Interviewer: A lone tryptophan stands out at the site on our target, a lipocalin-like domain-containing protein from Bacteroidota.

The target sequence is: MKKLILPILLLAFTLSGCYYDDGPVISLRTPEARLVNKWKYQKFTQNGMDITSTYAHSWAEFKKDKNASFYDDATDYSYYGTWEFSDDFKTLYIDYIDDSSNVWSVDYTILKLRNKEIWMTTDMGSVTQRIELVEY

The starting minibinder, 69 residues long, is: MERGDQEELIKEVLSNEKIRKQIEEMIESLGYEGEVKLFVLKEGDYYFIIISFKKNGKFYQVVLKVPKN

The two are predicted to dock like this:
Amino acid sequence: MKKLILPILLLAFTLSGCYYDDGPVISLRTPEARLVNKWKYQKFTQNGMDITSTYAHSWAEFKKDKNASFYDDATDYSYYGTWEFSDDFKTLYIDYIDDSSNVWSVDYTILKLRNKEIWMTTDMGSVTQRIELVEY
Amino acid sequence: MERGDQEELIKEVLSNEKIRKQIEEMIESLGYEGEVKLFVLKEGDYYFIIISFKKNGKFYQVVLKVPKN
């Protein structure tokens, strides 16, 4: 059997997975399709300090219609909003409104986006947060 | 984590000079606009102080983990 088509198959697969430093080597799903899921917090660090316990029972859900829902177990509070990727899929923008009509916005830099795993960071100047999500 | 009565928990952490100074230092470093909101949780030997603030038109939330003593 001849494998002369292998380079073409590798190129096609790598194009789908090239968006992130730690992205999948081969993926047939779009970044949006991978994001559409319900996620729980596996690890959450702030300036290297592990604060995962604050988010142990919290979750995030992203839907195909661009709606997002978040449950913050620490405060027993839910947020509803929208999500959008940057054109190059390296940034995830989230806008949401709490019960007091305050608007919350956050920009996440995506480090890894797989079918069941997301790694992302956000930078607030003196504070950097790094988040690892896994499928709920 | 124990949520408790927030008025009482906030009084508790702010009455501890060591903890209050850490809260003040974190708040000062954030470059916030307007008010900062605190939410306090207890677990084991630690307080987990959730600080919510606004910066450049966006809301953020950070956590300060401090020993109780």

What do we know at the outset?

Designer: That tryptophan is the target's Trp104, on a strand. The starting binder has no reliable placement, and it serves as the reference until something improves on it. Every structure and binding effect here is a computer prediction, with nothing measured.

Interviewer: What does F39H do in the binder's first strand?

Designer: Phe39 has no dependable contacts to lose. The change is computed to be favorable and enters the reference. His39 rests against the target's Thr75, and a more polar ring may suit that small, hydroxyl-bearing loop residue.

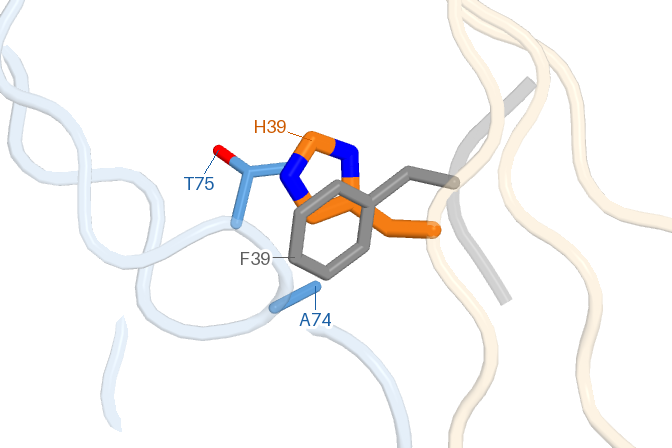
F39H near target Ala74 and Thr75, with the old side chain gray, the new one orange and target residues blue. Dashes in these pictures mark polar contacts in a single prediction; only those that persist from model to model count as bonds in the text.

Interviewer: And K58E, in the third strand?

Designer: Lys58 lies against the target's Ser105 and forms a salt bridge with its Asp107. Reversing the charge is computed to be strongly unfavorable, so lysine stays. No convincing complex remains, probably because glutamate puts one negative charge beside another.

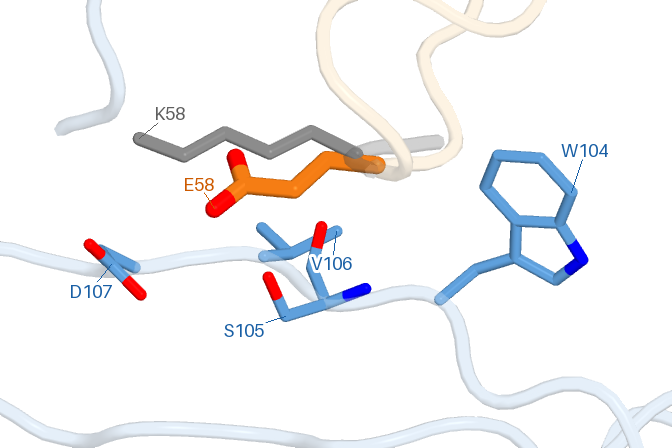
K58E laid onto the earlier pose, near target Ser105 and Asp107.

Interviewer: What about V62M, along the same strand?

Designer: Val62 nestles against the target's Met124 and Val127. This round is computed to be neutral, and valine remains. Methionine only grazes target Gln46, Met124 and Gln129. Binder Ser29 gains a hydrogen bond to target Ser126 and binder Phe59 meets target Val106, while binder Gln61 loses its bond to target Tyr55. These shifts may cancel.

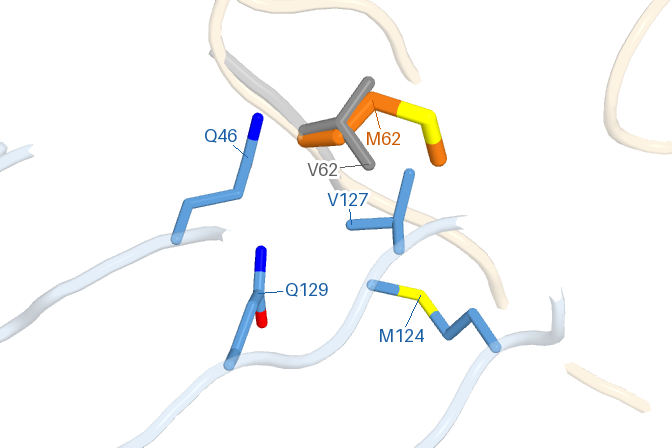
V62M among target Gln46, Met124, Val127 and Gln129.

Interviewer: Back in the first strand, how does H39M fare?

Designer: Replacing the histidine that touches target Thr75 is computed to be unfavorable, so His39 stays. The binder's placement becomes uncertain with methionine, as with phenylalanine, suggesting that hydrophobic bulk alone is insufficient here.

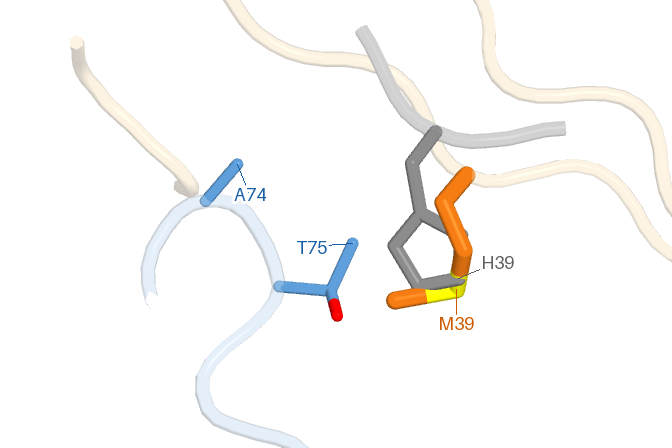
H39M beside target Ala74 and Thr75.

Interviewer: Y60F removes a hydroxyl from the third strand. What follows?

Designer: Tyr60 leans on the target's Met124. The change is computed to be unfavorable and is dropped. Phenylalanine still meets that methionine, so the hydroxyl seems useful, though the contacts don't show why.

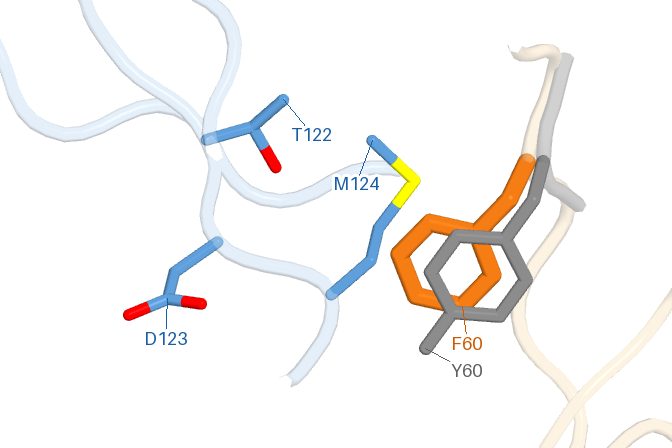
Y60F with target Thr122, Asp123 and Met124.

Interviewer: What happens with Q61V and V62L together?

Designer: In the third strand, Gln61 hydrogen-bonds to target Tyr55 and Asp72, and through its backbone to target Gln129. Val62 touches target Met124 and Val127. The pair is computed to be strongly unfavorable, leaving the reference intact. The variant has no trustworthy placement. Valine cannot make glutamine's side-chain bonds, and leucine might fit poorly, but their effects can't be separated.

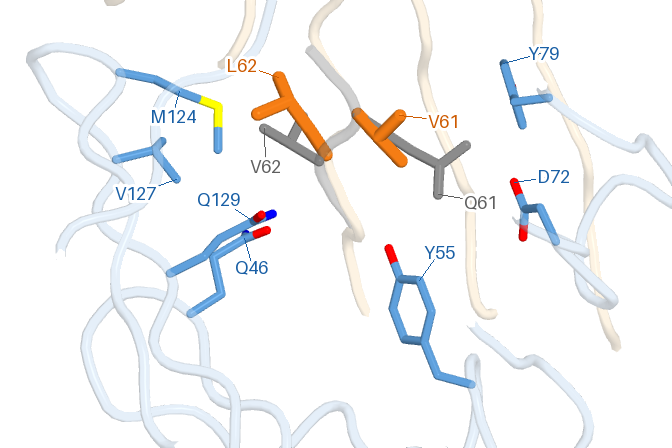
Q61V and V62L laid onto the earlier pose, near target Tyr55, Asp72, Met124 and Val127.

Interviewer: How about G57D with F59V?

Designer: Gly57, in a loop, and Phe59, in the third strand, both make backbone-to-backbone hydrogen bonds with target Ser105. The phenyl ring also meets target Tyr79 and Tyr96. This combination is computed to be unfavorable and is set aside. No clear binding mode survives. Aspartate may strain a turn that suits glycine, or valine may be too short to reach the tyrosines.

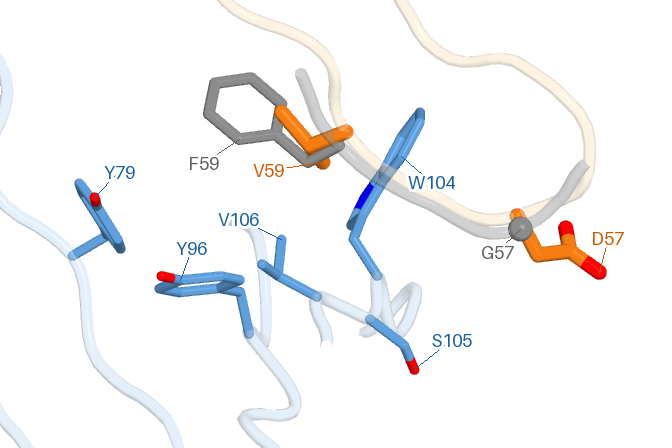
G57D and F59V near target Tyr79, Tyr96 and Ser105.

Interviewer: And Y60E?

Designer: Exchanging the ring that lies on target Met124 for an acid is computed to be strongly unfavorable, so Tyr60 stays. The binder no longer settles reliably. A carboxylate is plausibly a poor partner for methionine, especially with the target's Asp123 nearby.

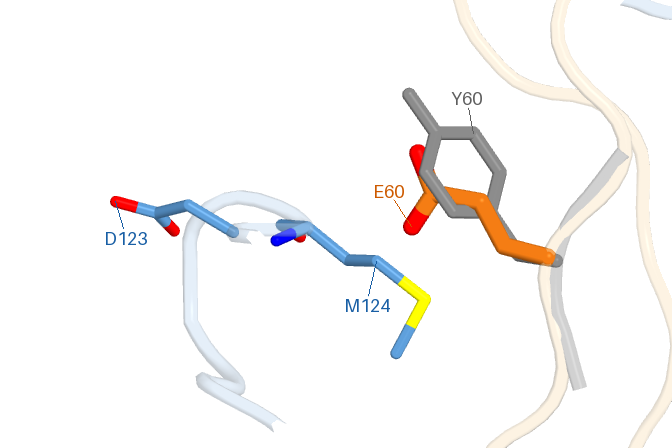
Y60E beside target Asp123 and Met124.

Interviewer: What comes of E33D with K58R?

Designer: The binder's loop residue Glu33 has no persistent partner, while Lys58 engages target Ser105 and Asp107. The round is computed to be strongly favorable, and both changes join His39 in the reference. Asp33 also lacks a partner, but Arg58 hydrogen-bonds to the target's Thr122 and Asp123 backbone and lies against its Met124. In the binder's second helix, Met26 and Leu30 now meet target Val127, and Ser29 bonds to target Ser126. Arginine's broad, hydrogen-donating tip may be responsible, though neither change is tested alone.

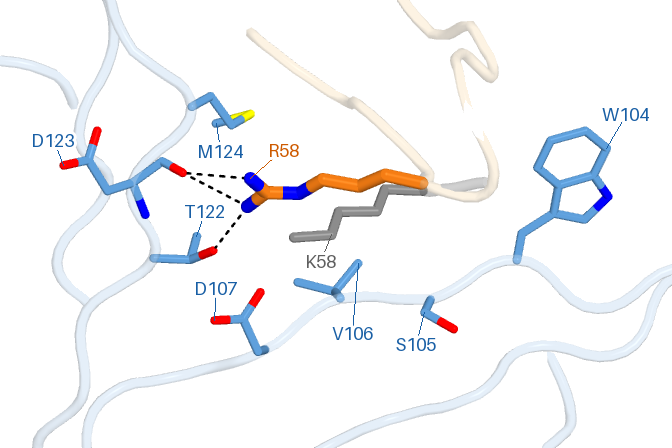
K58R among target Ser105, Asp107, Thr122, Asp123 and Met124.

Interviewer: What do R58Y and Y60M do together?

Designer: Arg58 has those bonds to target Thr122 and Asp123, and both old residues touch target Met124. The result is computed to be unfavorable, so neither is kept. Tyr58 instead meets target Ser105 and hydrogen-bonds to target Asp107, while Met60 preserves the methionine contact. Binder Ser29 loses its backbone bond to target Ser126. A looser hold on that stretch of the target could explain it.

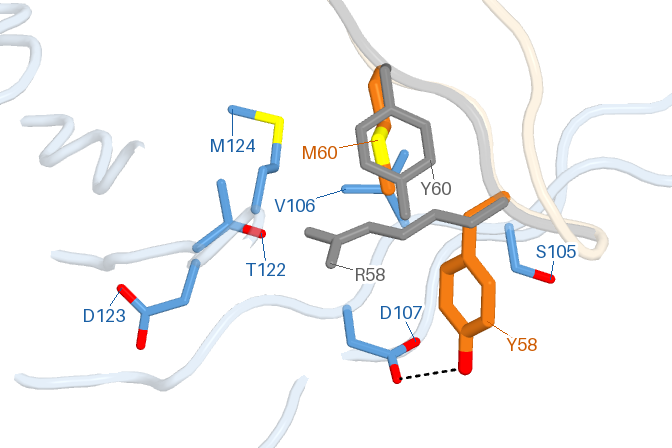
R58Y and Y60M near target Ser105, Asp107, Thr122 and Met124.

Interviewer: And R3H with K54Y?

Designer: Arg3, in the binder's opening loop, makes a salt bridge with target Asp73, bonds to its backbone and touches target Asp76. Lys54, in the second strand, pairs with target Asp98 and lies against target Trp104. Replacing both is computed to be strongly unfavorable, and the reference holds. His3 keeps the backbone bond and touches target Asp73 and Ala74, and Tyr54 still meets the tryptophan. Binder His39 gains a bond to the backbone of target Ala74, while binder Phe59 leaves target Val106. Both salt bridges vanish, the likeliest cost, though their shares are unknown.

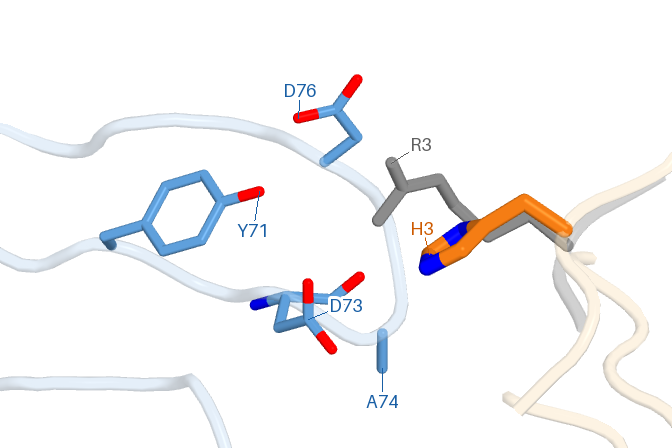
R3H near target Asp73, Ala74 and Asp76.

Interviewer: How does R58K with V62T turn out?

Designer: Arg58 engages target Thr122 through Met124, and Val62 sits on target Met124 and Val127. This pair is computed to be strongly unfavorable and is discarded. No dependable arrangement emerges. Lysine is compatible with a defined complex in an earlier reference, so threonine's hydroxyl on a hydrophobic patch may add to any cost of losing arginine.

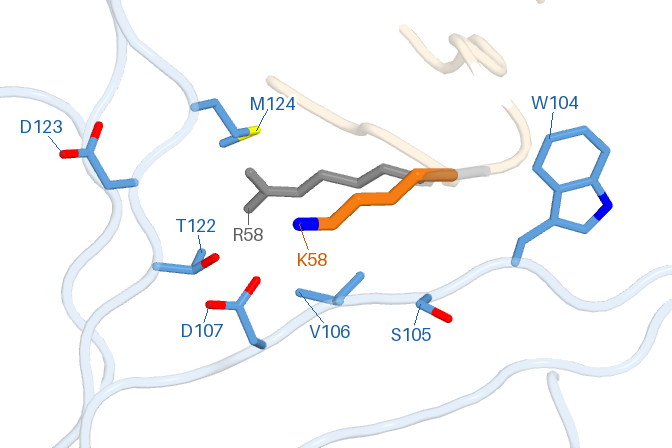
R58K laid onto the earlier pose, near target Asp107, Thr122 and Met124.

Interviewer: What about S29P with R58E?

Designer: Ser29 bonds to target Ser126 through both backbone and side chain, and Arg58 bonds to target Thr122 and Asp123. The effect is computed to be strongly unfavorable, so both stay. The variant's position is unresolved. Proline may distort the second helix, and glutamate again faces an acidic neighborhood.

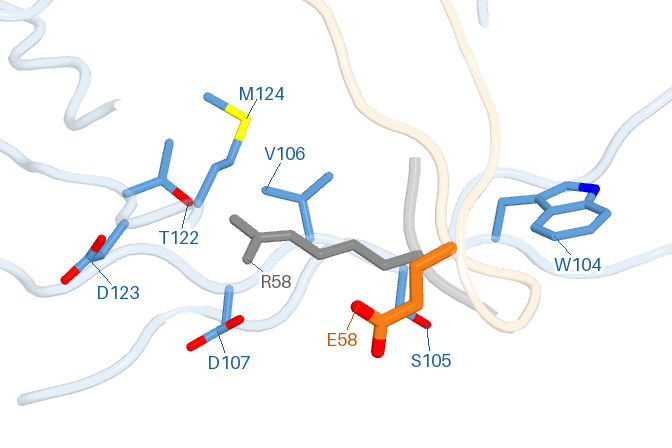
R58E laid onto the earlier pose, near target Asp107, Thr122 and Asp123.

Interviewer: What does V36P do in a binder loop?

Designer: Val36 makes no lasting contact with the target. The change is computed to be favorable and is carried forward. Pro36 makes none either, so contacts don't explain the gain. Proline restricts the backbone and might steady the loop in a useful shape.

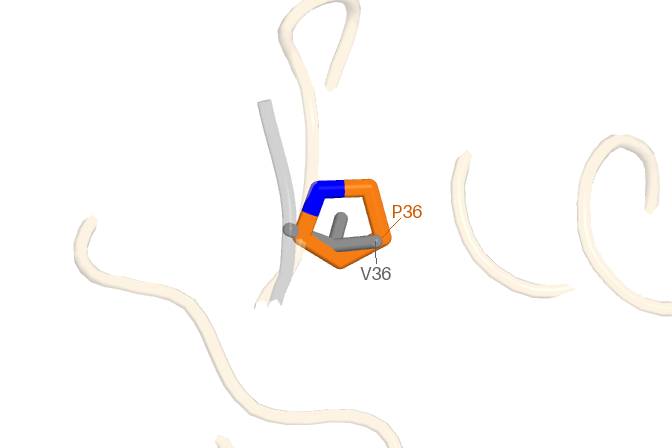
V36P, with no target residue close enough to be drawn.

Interviewer: And S29N with I50V?

Designer: Ser29 bonds to target Ser126, while Ile50, in the second strand, rests on target Thr54 and Ala74. The pair is computed to be about neutral and isn't adopted. Asn29 merely brushes that serine, and Val50 skims target Thr54, Ala74 and Thr75. Binder Val62 loses target Val127, but new salt bridges, from binder Arg3 to target Asp76 and binder Arg58 to target Asp107, may compensate.

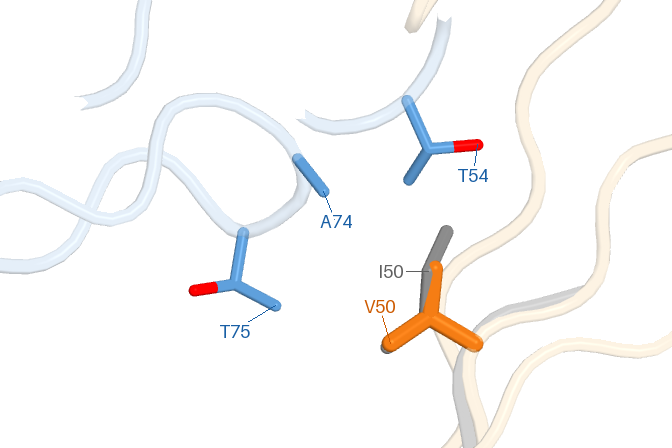
I50V near target Thr54, Ala74 and Thr75.

Interviewer: What about P67K, in the third strand?

Designer: Pro67 has no regular partner on the target. The change is computed to make little difference, so proline remains. Lysine finds no partner either, which probably explains the indifference.

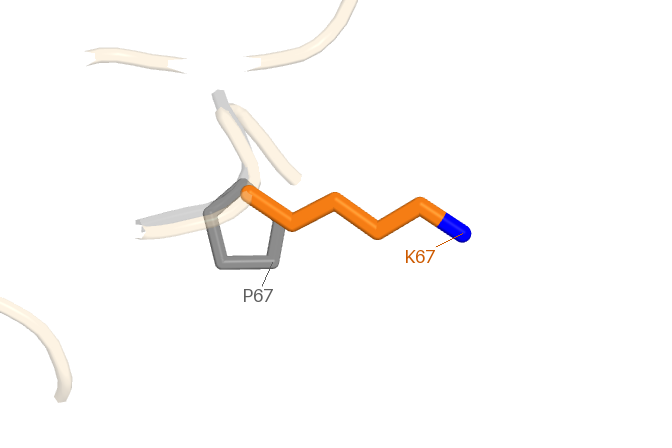
P67K, with no target residue near enough to be shown.

Interviewer: Which design comes out best overall?

Designer: The one carrying E33D, V36P, F39H and K58R. Against the start it is computed to be strongly favorable, with a confidently predicted interface.

Its sequence is: MERGDQEELIKEVLSNEKIRKQIEEMIESLGYDGEPKLHVLKEGDYYFIIISFKKNGRFYQVVLKVPKN

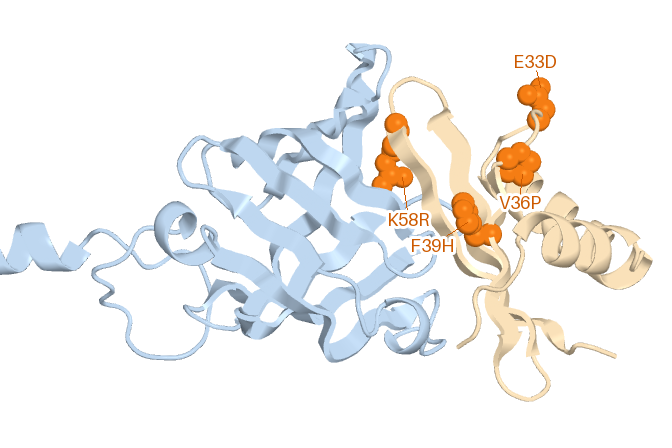
The whole final complex, with the target pale blue, the binder pale orange and side chains that differ from the start as orange spheres.

Interviewer: So what does this target want from a binder?

Designer: The predictions favor an interface built around the binder's third strand, with Gly57 and Phe59 pairing with the backbone of target Ser105. They favor arginine at 58 near target Thr122, an aromatic ring at 59 against target Tyr79 and Tyr96, tyrosine at 60 on target Met124, and glutamine at 61 bonding to target Tyr55 and Asp72. Hydrophobic side chains at binder positions 26, 30 and 62 cover the target's Met124 and Val127 patch.

Around that core, they favor histidine at 39, proline at 36, a hydrogen-bonding serine at 29, and positive charges at 3 and 54 facing target Asp73 and Asp98. Several of these preferences rest only on modelled contacts or paired changes. The clearest things to avoid are glutamate at 58 or 60, a purely hydrophobic side chain at 39, and removing the hydroxyl from the binder's Tyr60.